The binder covers a largely helical surface of an NADPH-dependent FMN reductase-like domain-containing protein from Alkalihalobacillus. Valines, a phenylalanine and a proline form a hydrophobic patch there, beside a stretch rich in charged side chains. Every structure, gain, loss and neutral effect described here is a computational estimate, not a measurement.

Target sequence: MSYQITIIEVPTKEPSLGCIHTALKSQLDKFGDIISSVSVKDFSNIRKETKALQAIDKANLVVLLFEAKERPYKEMKDFLNDLDKSIFKGKMILPAIIGGTRVHASVIEFSLKPVLISLATTELIPTIYVMDETKKSPYPCERKESEHEIKEYLFSILKKHIPITYYI

Starting minibinder, 63 residues: MSESTEERIEELSELFEKINESEVKVELKGDKFVFYMPSTNTSTEIMKKEFDELLKLVEEIAE

Predicted structure:
């Protein structure tokens, strides 16, 4: 039996976030099978939307992945507000916010809460935030250190919410 | 621009209420702003020193 995961994302092209994005997906793949990784933009194309809805329907966990900035946040919020709210019924939801600063993450998580609570979901898992280290330093994200921190953070949160039968 | 922290707190509260379409209460506790949304019974804290960054972001989101 495998725990099935669908990722819905607002894609980013920021090079500094590539290691964070990769590490997050790598860790999720250890907890379950990633069925699909879809863009919020796929829902404006009928063929892609049908595939995305099927991936959500099969999933146990839906991860909402976006950058901690105003534009990606607004894209995700608008997407969630426009959805048929029933598509998340019976699903666990994990918001995953990457990059930005601590202020960005706090504001965005707080402001997204009403939308997330309005979804007919089984459980809203606490938001995972992975800060963009470049906001503390002029250098790009240091790949190894970020990956280690992400792995430990994800493990600590997800093991509390994913049934043991899926990951043992 | 007014240097009054109280005036900027009121501005933030109004912007957050616009963004969330729900009441948001803002309180300054020591060196932190505490935002509370009764409708969701949730809160978040932002350091006072981060105020200008906070206001800029909230204004951009509110548009």
């Amino acid at each position: 039996m495998s725990y099935q995961i669908t990722i819905i994302e607002v894609p980013t092209k920021e090079p500094s976030l590539g290691c964070i994005h990769t590490a997050l997906k790598s860790q999720l793949d250890k907890f379950g099978d990633i069925i699909s990784s879809v863009s919020v933009k796929d829902f404006s194309n009928i063929r892609k939307e049908t595939k995305a809805l099927q991936a959500i329907d099969k999933a146990n966990l839906v991860v909402l992945l976006f950058e901690a900035k105003e534009r990606p946040y607004k894209e995700m919020k608008d997407f969630l507000n426009d959805l048929d709210k029933s598509i998340f019924k019976g699903k666990m939801i994990l918001p995953a916010i990457i990059g930005g600063t601590r202020v960005h993450a706090s504001v965005i998580e707080f402001s997204l809460k009403p939308v997330l609570i309005s979804l007919a979901t089984t459980e809203l898992i606490p938001t995972i935030y992975v800060m963009d280290e470049t906001k503390k330093s002029p250098y790009p994200c240091e790949r190894k250190e970020s990956e280690h921190e992400i792995k430990e953070y994800l493990f600590s949160i997800l093991k509390k919410h994913i049934p043991i039968t899926y990951y043992i | 621009m007014s240097e009054s922290t109280e005036e900027r707190i009121e501005e933030l509260s109004e912007l957050f209420e616009k963004i969330n379409e729900s009441e948001v209460k803002v309180e300054l506790k020591g060196d932190k702003f505490v935002f509370y949304m009764p409708s969701t019974n949730t809160s978040t804290e932002i350091m006072k020193k981060e105020f200008d960054e906070l206001l800029k972001l909230v204004e951009e989101i509110a548009e």

Each variant is made from the running best, initially the starting design, and compared with it.

Problem: The binder's loop residue Glu50 forms a salt bridge with target Arg102 and touches target Val103. What happens with lysine in place of Glu50?

Solution: The predicted effect is neutral, so the starting design stays. Lys50 keeps the Val103 contact without the salt bridge, suggesting that the bridge contributes little.

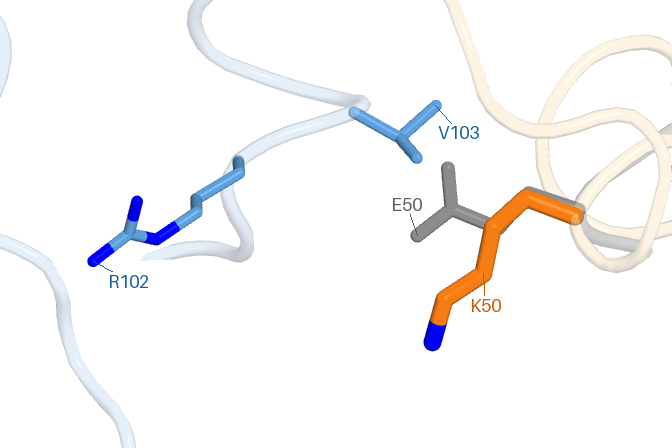
Lysine in place of Glu50, with the old side chain gray, the new one orange, and target Arg102 and Val103 blue. Throughout, dashed lines are the polar contacts of just the one model drawn; some don't hold up in repeat predictions, and the text doesn't count them.

Problem: Binder Phe35, on the second strand, rests against target Phe110, while Leu54, on the second helix, meets target Val103. What about lysine in place of Phe35 and asparagine in place of Leu54?

Solution: Predicted binding is about the same, and neither swap is kept. Both new residues retain those partners. Binder Thr42 gains target Phe110 and binder Val58 gains target Val107, perhaps offsetting the lost hydrophobic bulk and a lost backbone hydrogen bond from binder Glu63 to target Lys74.

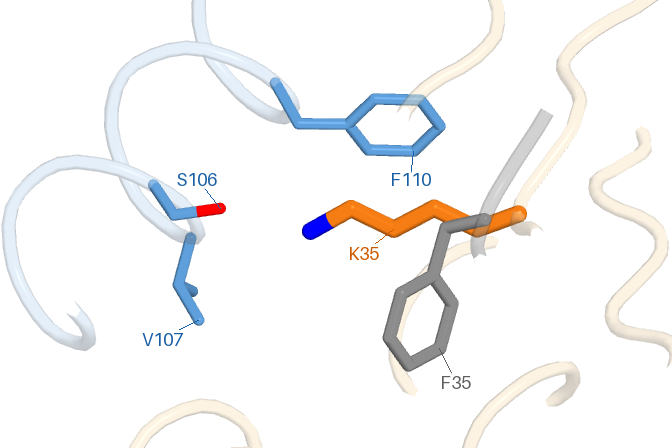
Lysine in place of Phe35, with target Ser106, Val107 and Phe110.

Problem: On the binder's first helix, Phe16 lies against target Val107 and Phe110. How does glutamine in place of Phe16 fare?

Solution: It is predicted to weaken binding and is dropped. No reliable binding position emerges, so its contacts are unknown. A polar amide is probably a poor cover for these hydrophobic residues.

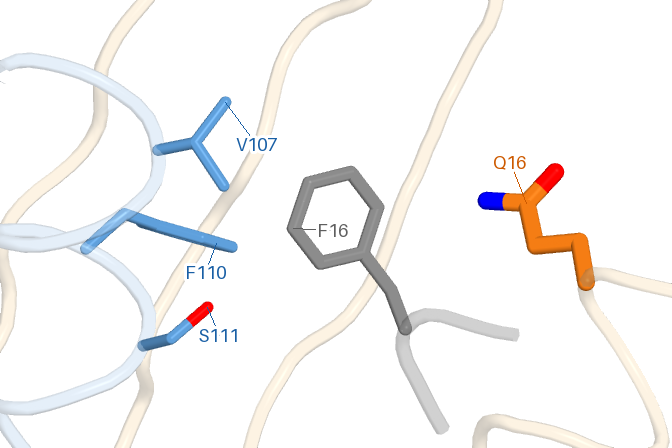
Glutamine in place of Phe16, laid onto the earlier design's pose beside target Val107, Phe110 and Ser111.

Problem: Binder Glu50 meets target Arg102 and Val103, and Glu60, on the second helix, touches the target's similarly charged Glu70. What follows from aspartate in place of both Glu50 and Glu60?

Solution: The predicted effect is positive, and this variant becomes the running best. Asp50 touches Val103 but lacks the salt bridge, while Asp60 remains against Glu70. The like charges are still close, so the contacts do not explain the gain, and neither swap can be credited alone.

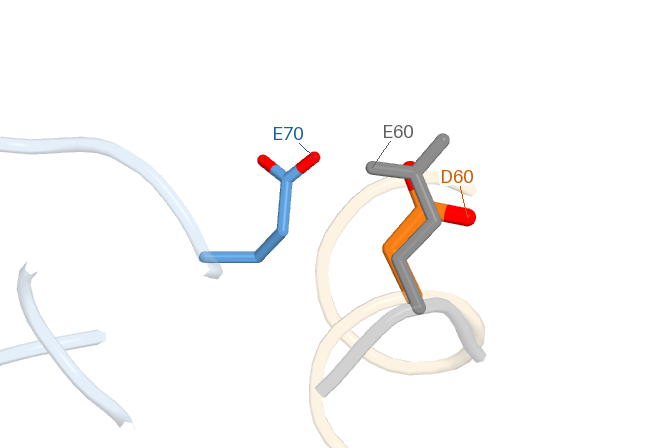
Aspartate in place of Glu60, beside target Glu70.

Problem: On the binder's second helix, Leu54 now only grazes target Val103 and Val107, and Ile61 contacts target Glu70 and Tyr73. What comes of phenylalanine in place of Leu54 with valine in place of Ile61?

Solution: The pair is predicted to destabilize the complex and is left behind. Phe54 reaches target Val103, Ser106 and Val107, but Val61 loses Glu70. Binder Phe16 also leaves Val107, and hydrogen bonds to target Lys77 and Thr101 disappear. The larger ring may displace its neighbours, though the shorter valine could also be responsible.

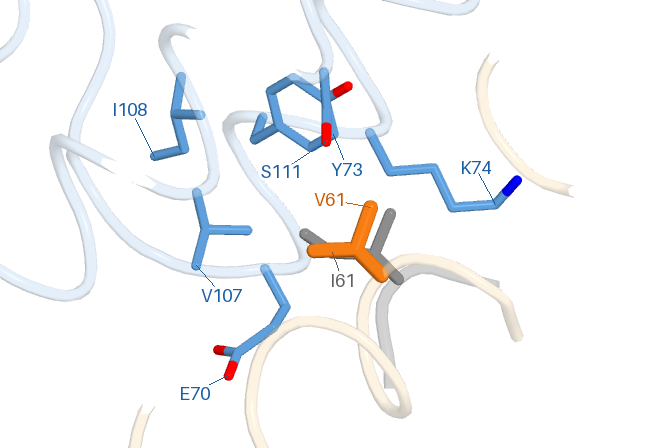
Valine in place of Ile61, with target residues including Glu70, Tyr73 and Lys74.

Problem: Binder Phe16 sits against target Val107 and Phe110 in the running best. What does arginine in place of Phe16 do?

Solution: The predicted effect is strongly negative, so Phe16 stays. The variant cannot be placed on the target with confidence. Burying a charge against a hydrophobic patch is the likely cost.

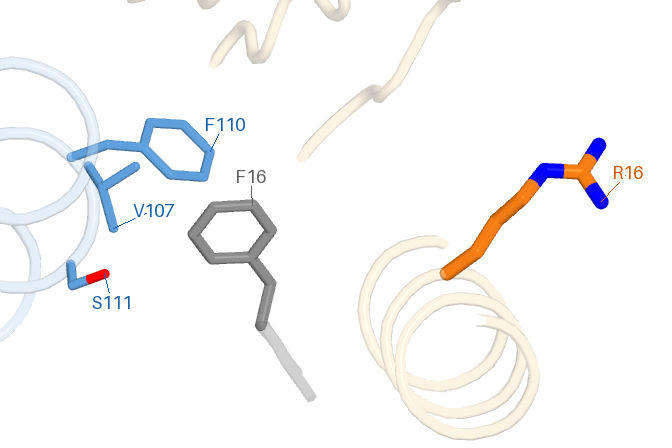
Arginine in place of Phe16, laid onto the earlier design's pose beside target Val107, Phe110 and Ser111.

Problem: Binder Ile61 touches target Glu70 and Tyr73. What is the effect of leucine in place of Ile61?

Solution: This swap is predicted to strengthen binding and joins the running best. Leu61 has the same partners, and binder Glu53 now nestles against target Thr101. Leucine branches farther from the backbone and generally suits helices better, which may improve the fit.

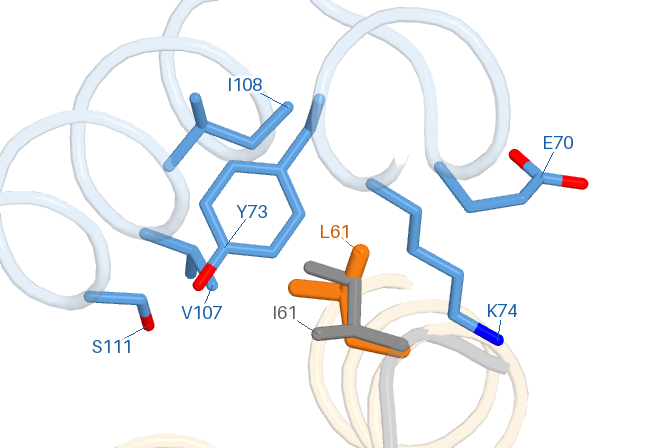
Leucine in place of Ile61, with target residues including Glu70, Tyr73 and Ile108.

Problem: Asn20, on the binder's first helix, lightly brushes target Phe110, Ser111 and Pro114. How does the design respond to methionine in place of Asn20?

Solution: Methionine is predicted to weaken binding greatly and is not kept. It makes fuller contact with those residues, while binder Glu53 loses its packing against target Thr101. The contacts hardly explain so large a loss, though a small polar residue may suit this spot better.

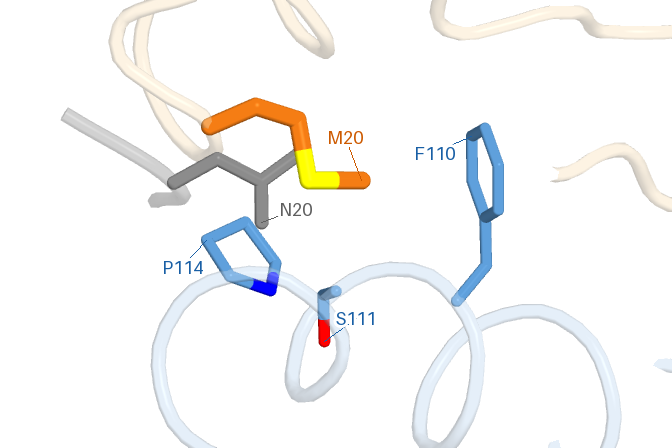
Methionine in place of Asn20, with target Phe110, Ser111 and Pro114.

Problem: On the binder's third strand, Thr44 meets target Phe110 and Ile46 meets target Val103. What results from isoleucine in place of Thr44 and threonine in place of Ile46?

Solution: A large negative effect is predicted, and the running best stands. Ile44 spreads across target Ser106, Val107 and Phe110, but Thr46 has no lasting contact. Binder Asp50 leaves Val103, and binder Glu53 loses its hydrogen bond to target Thr101. This edge of the interface may loosen, though the swaps cannot be judged separately.

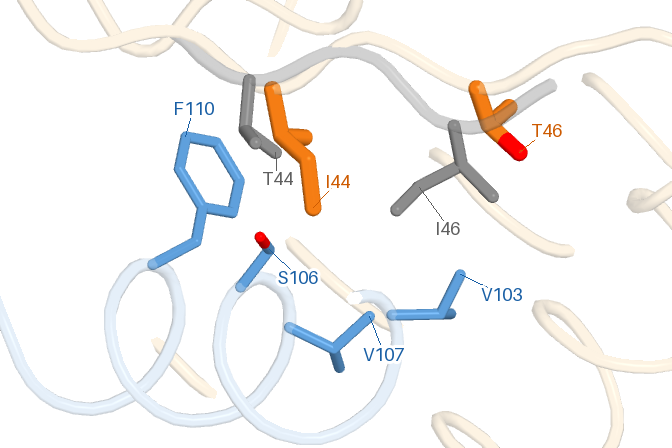
Isoleucine in place of Thr44 and threonine in place of Ile46, with target Val103, Ser106, Val107 and Phe110.

Problem: Binder Leu54 just reaches target Val103 and Val107, and Val58, a helical turn away, skims that same Val107. What about tryptophan in place of Leu54 with isoleucine in place of Val58?

Solution: Together they are predicted to destabilize the complex severely, and both are dropped. No dependable arrangement of the two proteins is found. Light contact need not mean spare room, and the added bulk may not fit.

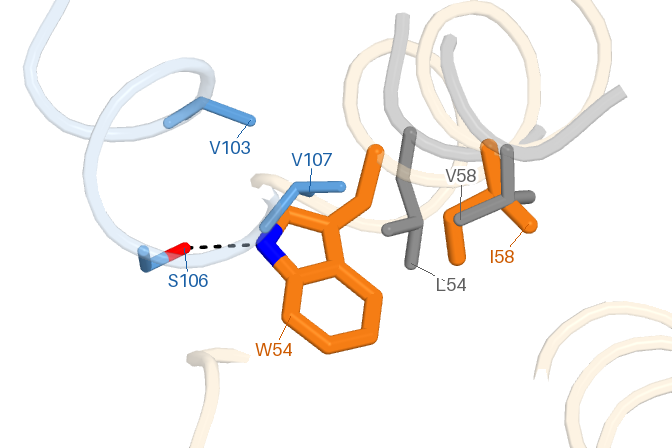
Tryptophan in place of Leu54 and isoleucine in place of Val58, with target Val103, Ser106 and Val107.

Problem: Binder Asp50 touches target Val103. Glu53, on the binder's second helix, touches it too and hydrogen bonds to target Thr101. What happens with phenylalanine in place of Asp50 and tyrosine in place of Glu53?

Solution: The predicted effect is sharply negative, so both acids remain. The rings preserve those contacts, hydrogen bond included, and others appear elsewhere, leaving the loss unexplained by contacts. This edge may prefer charged side chains to large aromatic ones.

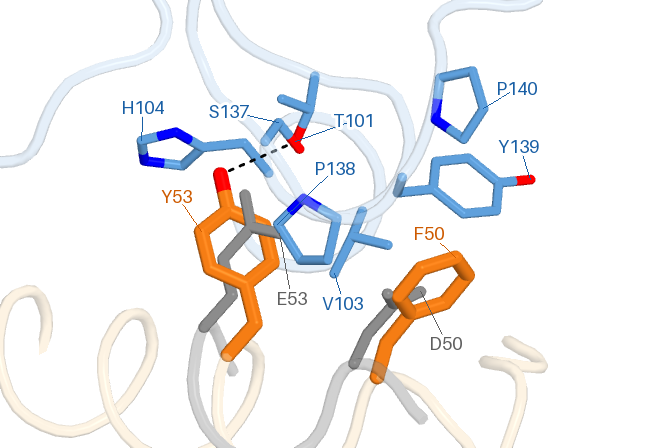
Phenylalanine in place of Asp50 and tyrosine in place of Glu53, with target residues including Thr101, Val103, His104 and Tyr139.

Problem: Glu45, on the binder's third strand, has no consistent contact with the target. What does threonine in place of Glu45 do?

Solution: Predicted binding hardly changes, and the swap is not carried forward. Thr45 finds no steady partner either, probably because this position lies outside the interface.

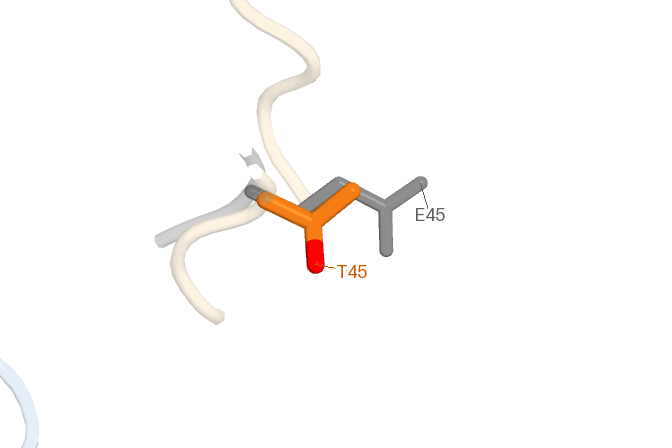
Threonine in place of Glu45, with no target residue near enough to draw.

Problem: From its loop, binder Asp50 leans on target Val103. How does isoleucine in place of Asp50 fare?

Solution: It is predicted to weaken binding substantially, so Asp50 stays. The variant has no trustworthy placement from which to read contacts. Since glutamate, lysine and aspartate are all accommodated, the loop may need a polar side chain more than a particular charge.

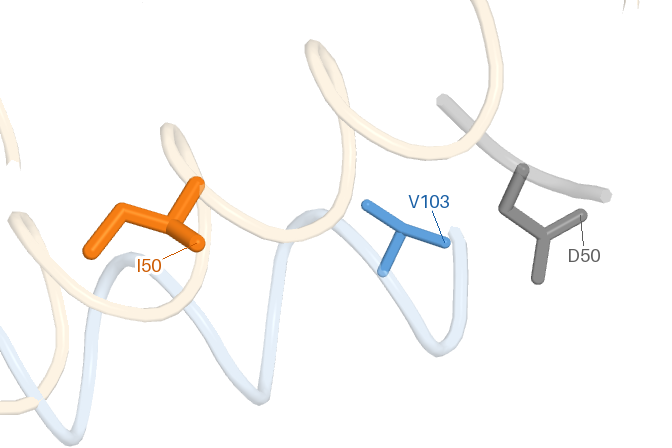
Isoleucine in place of Asp50, laid onto the earlier design's pose beside target Val103.

Problem: The ring of binder Phe16 spans target Val107 and Phe110. What comes of isoleucine in place of Phe16?

Solution: The swap is predicted to destabilize the complex greatly and is discarded. Ile16 keeps Phe110 but loses Val107, and binder Ile46 leaves target Val103, although hydrogen bonds form to target Ser111 and Lys74. Hydrophobicity alone seems insufficient here without the ring's reach and flat shape.

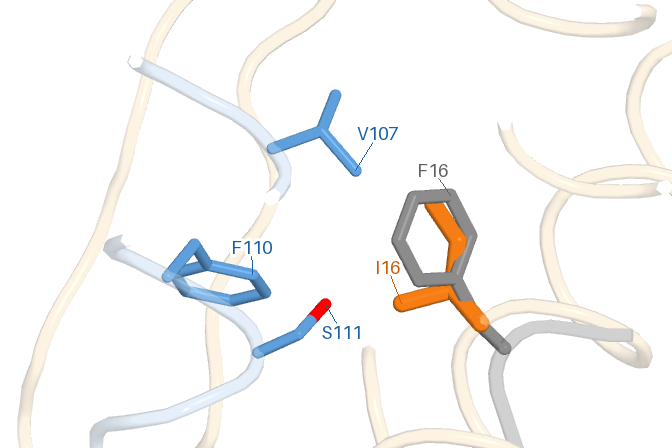
Isoleucine in place of Phe16, with target Val107, Phe110 and Ser111.

Problem: Binder Asp60 lies against the target's negatively charged Glu70 and makes a backbone hydrogen bond to target Lys74. What follows from tryptophan in place of Asp60?

Solution: Tryptophan is predicted to stabilize the complex, and this variant becomes the running best. Trp60 lies along target Glu70, Arg71 and Lys74, without the backbone bond. Elsewhere, binder Asn20 gains a hydrogen bond to target Ser111, while binder Leu61 loses Glu70. The ring probably helps by removing charge repulsion and covering the carbon-rich stems of these charged side chains.

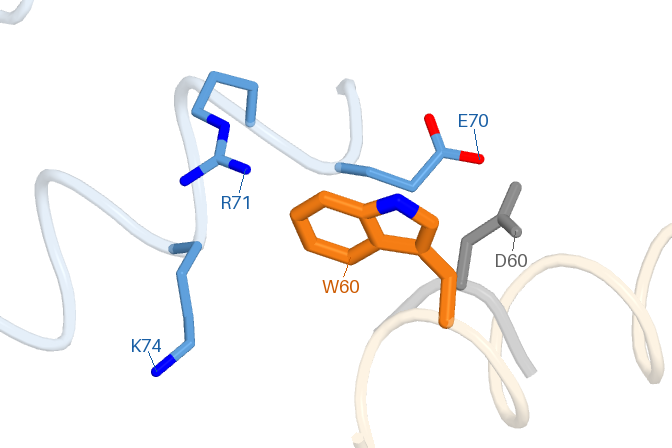
Tryptophan in place of Asp60, with target Glu70, Arg71 and Lys74.

Problem: Binder Phe35 contacts target Phe110, and binder Glu53 touches target Val103 and hydrogen bonds to target Thr101. What is the effect of aspartate in place of Phe35 with tyrosine in place of Glu53?

Solution: The predicted effect is heavily negative, and neither swap is kept. Where the variant would sit is uncertain. A short acid beside Phe110 may be costly where lysine's long stem is tolerated, but Tyr53 also appears in an earlier weakened variant, so either swap could be responsible.

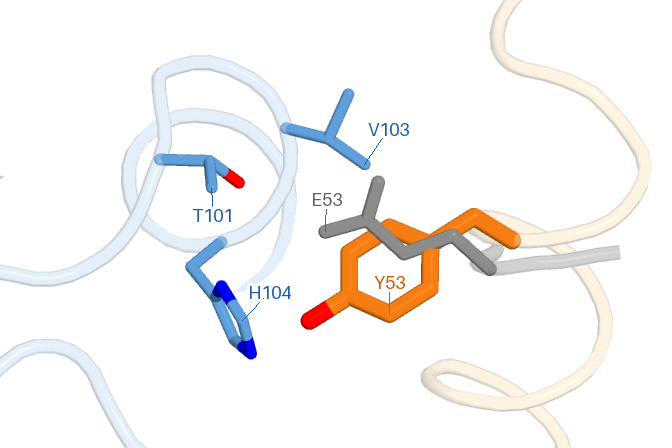
Tyrosine in place of Glu53, with target Thr101, Val103 and His104.

The best design overall carries aspartate in place of Glu50, tryptophan in place of Glu60 and leucine in place of Ile61. It is predicted to bind far more strongly than the starting design, and its interface is modelled with confidence.

Final sequence: MSESTEERIEELSELFEKINESEVKVELKGDKFVFYMPSTNTSTEIMKKDFDELLKLVEWLAE

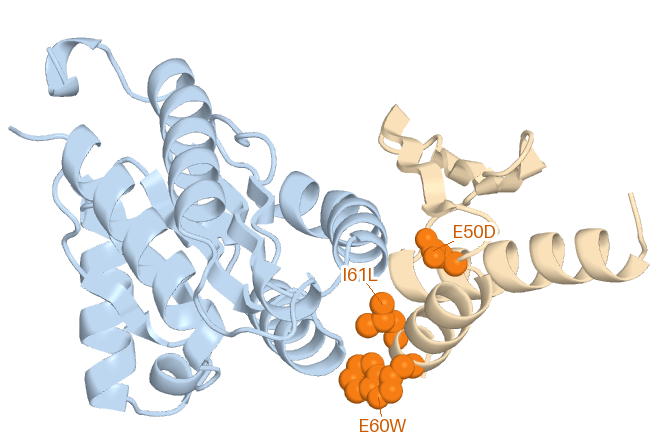
The whole final complex, with the target pale blue, the binder pale orange, and the changed side chains Asp50, Trp60 and Leu61 as orange spheres.

The predictions favor a binder that covers target Val107 and Phe110 with Phe16, supported around Phe110 by binder Val24, Phe35, Met37 and Thr44. Along the binder's second helix, they favor moderately sized hydrophobic residues: Leu54, Leu57 and Val58 over target Val103 and Val107, and Leu61 against target Tyr73. At binder position 60, a broad aromatic ring is preferred to an acid beside target Glu70. Other binder positions do best staying polar, with Asn20 at target Ser111, Asp50 beside target Val103 and, less certainly, Glu53 at target Thr101.

The predictions argue against polar, charged or smaller branched replacements for binder Phe16, methionine at position 20 and hydrophobic residues at 50. On the evidence of paired swaps only, they also discourage aromatic bulk at binder positions 53 and 54, aspartate at 35, and exchanging the residues at 44 and 46.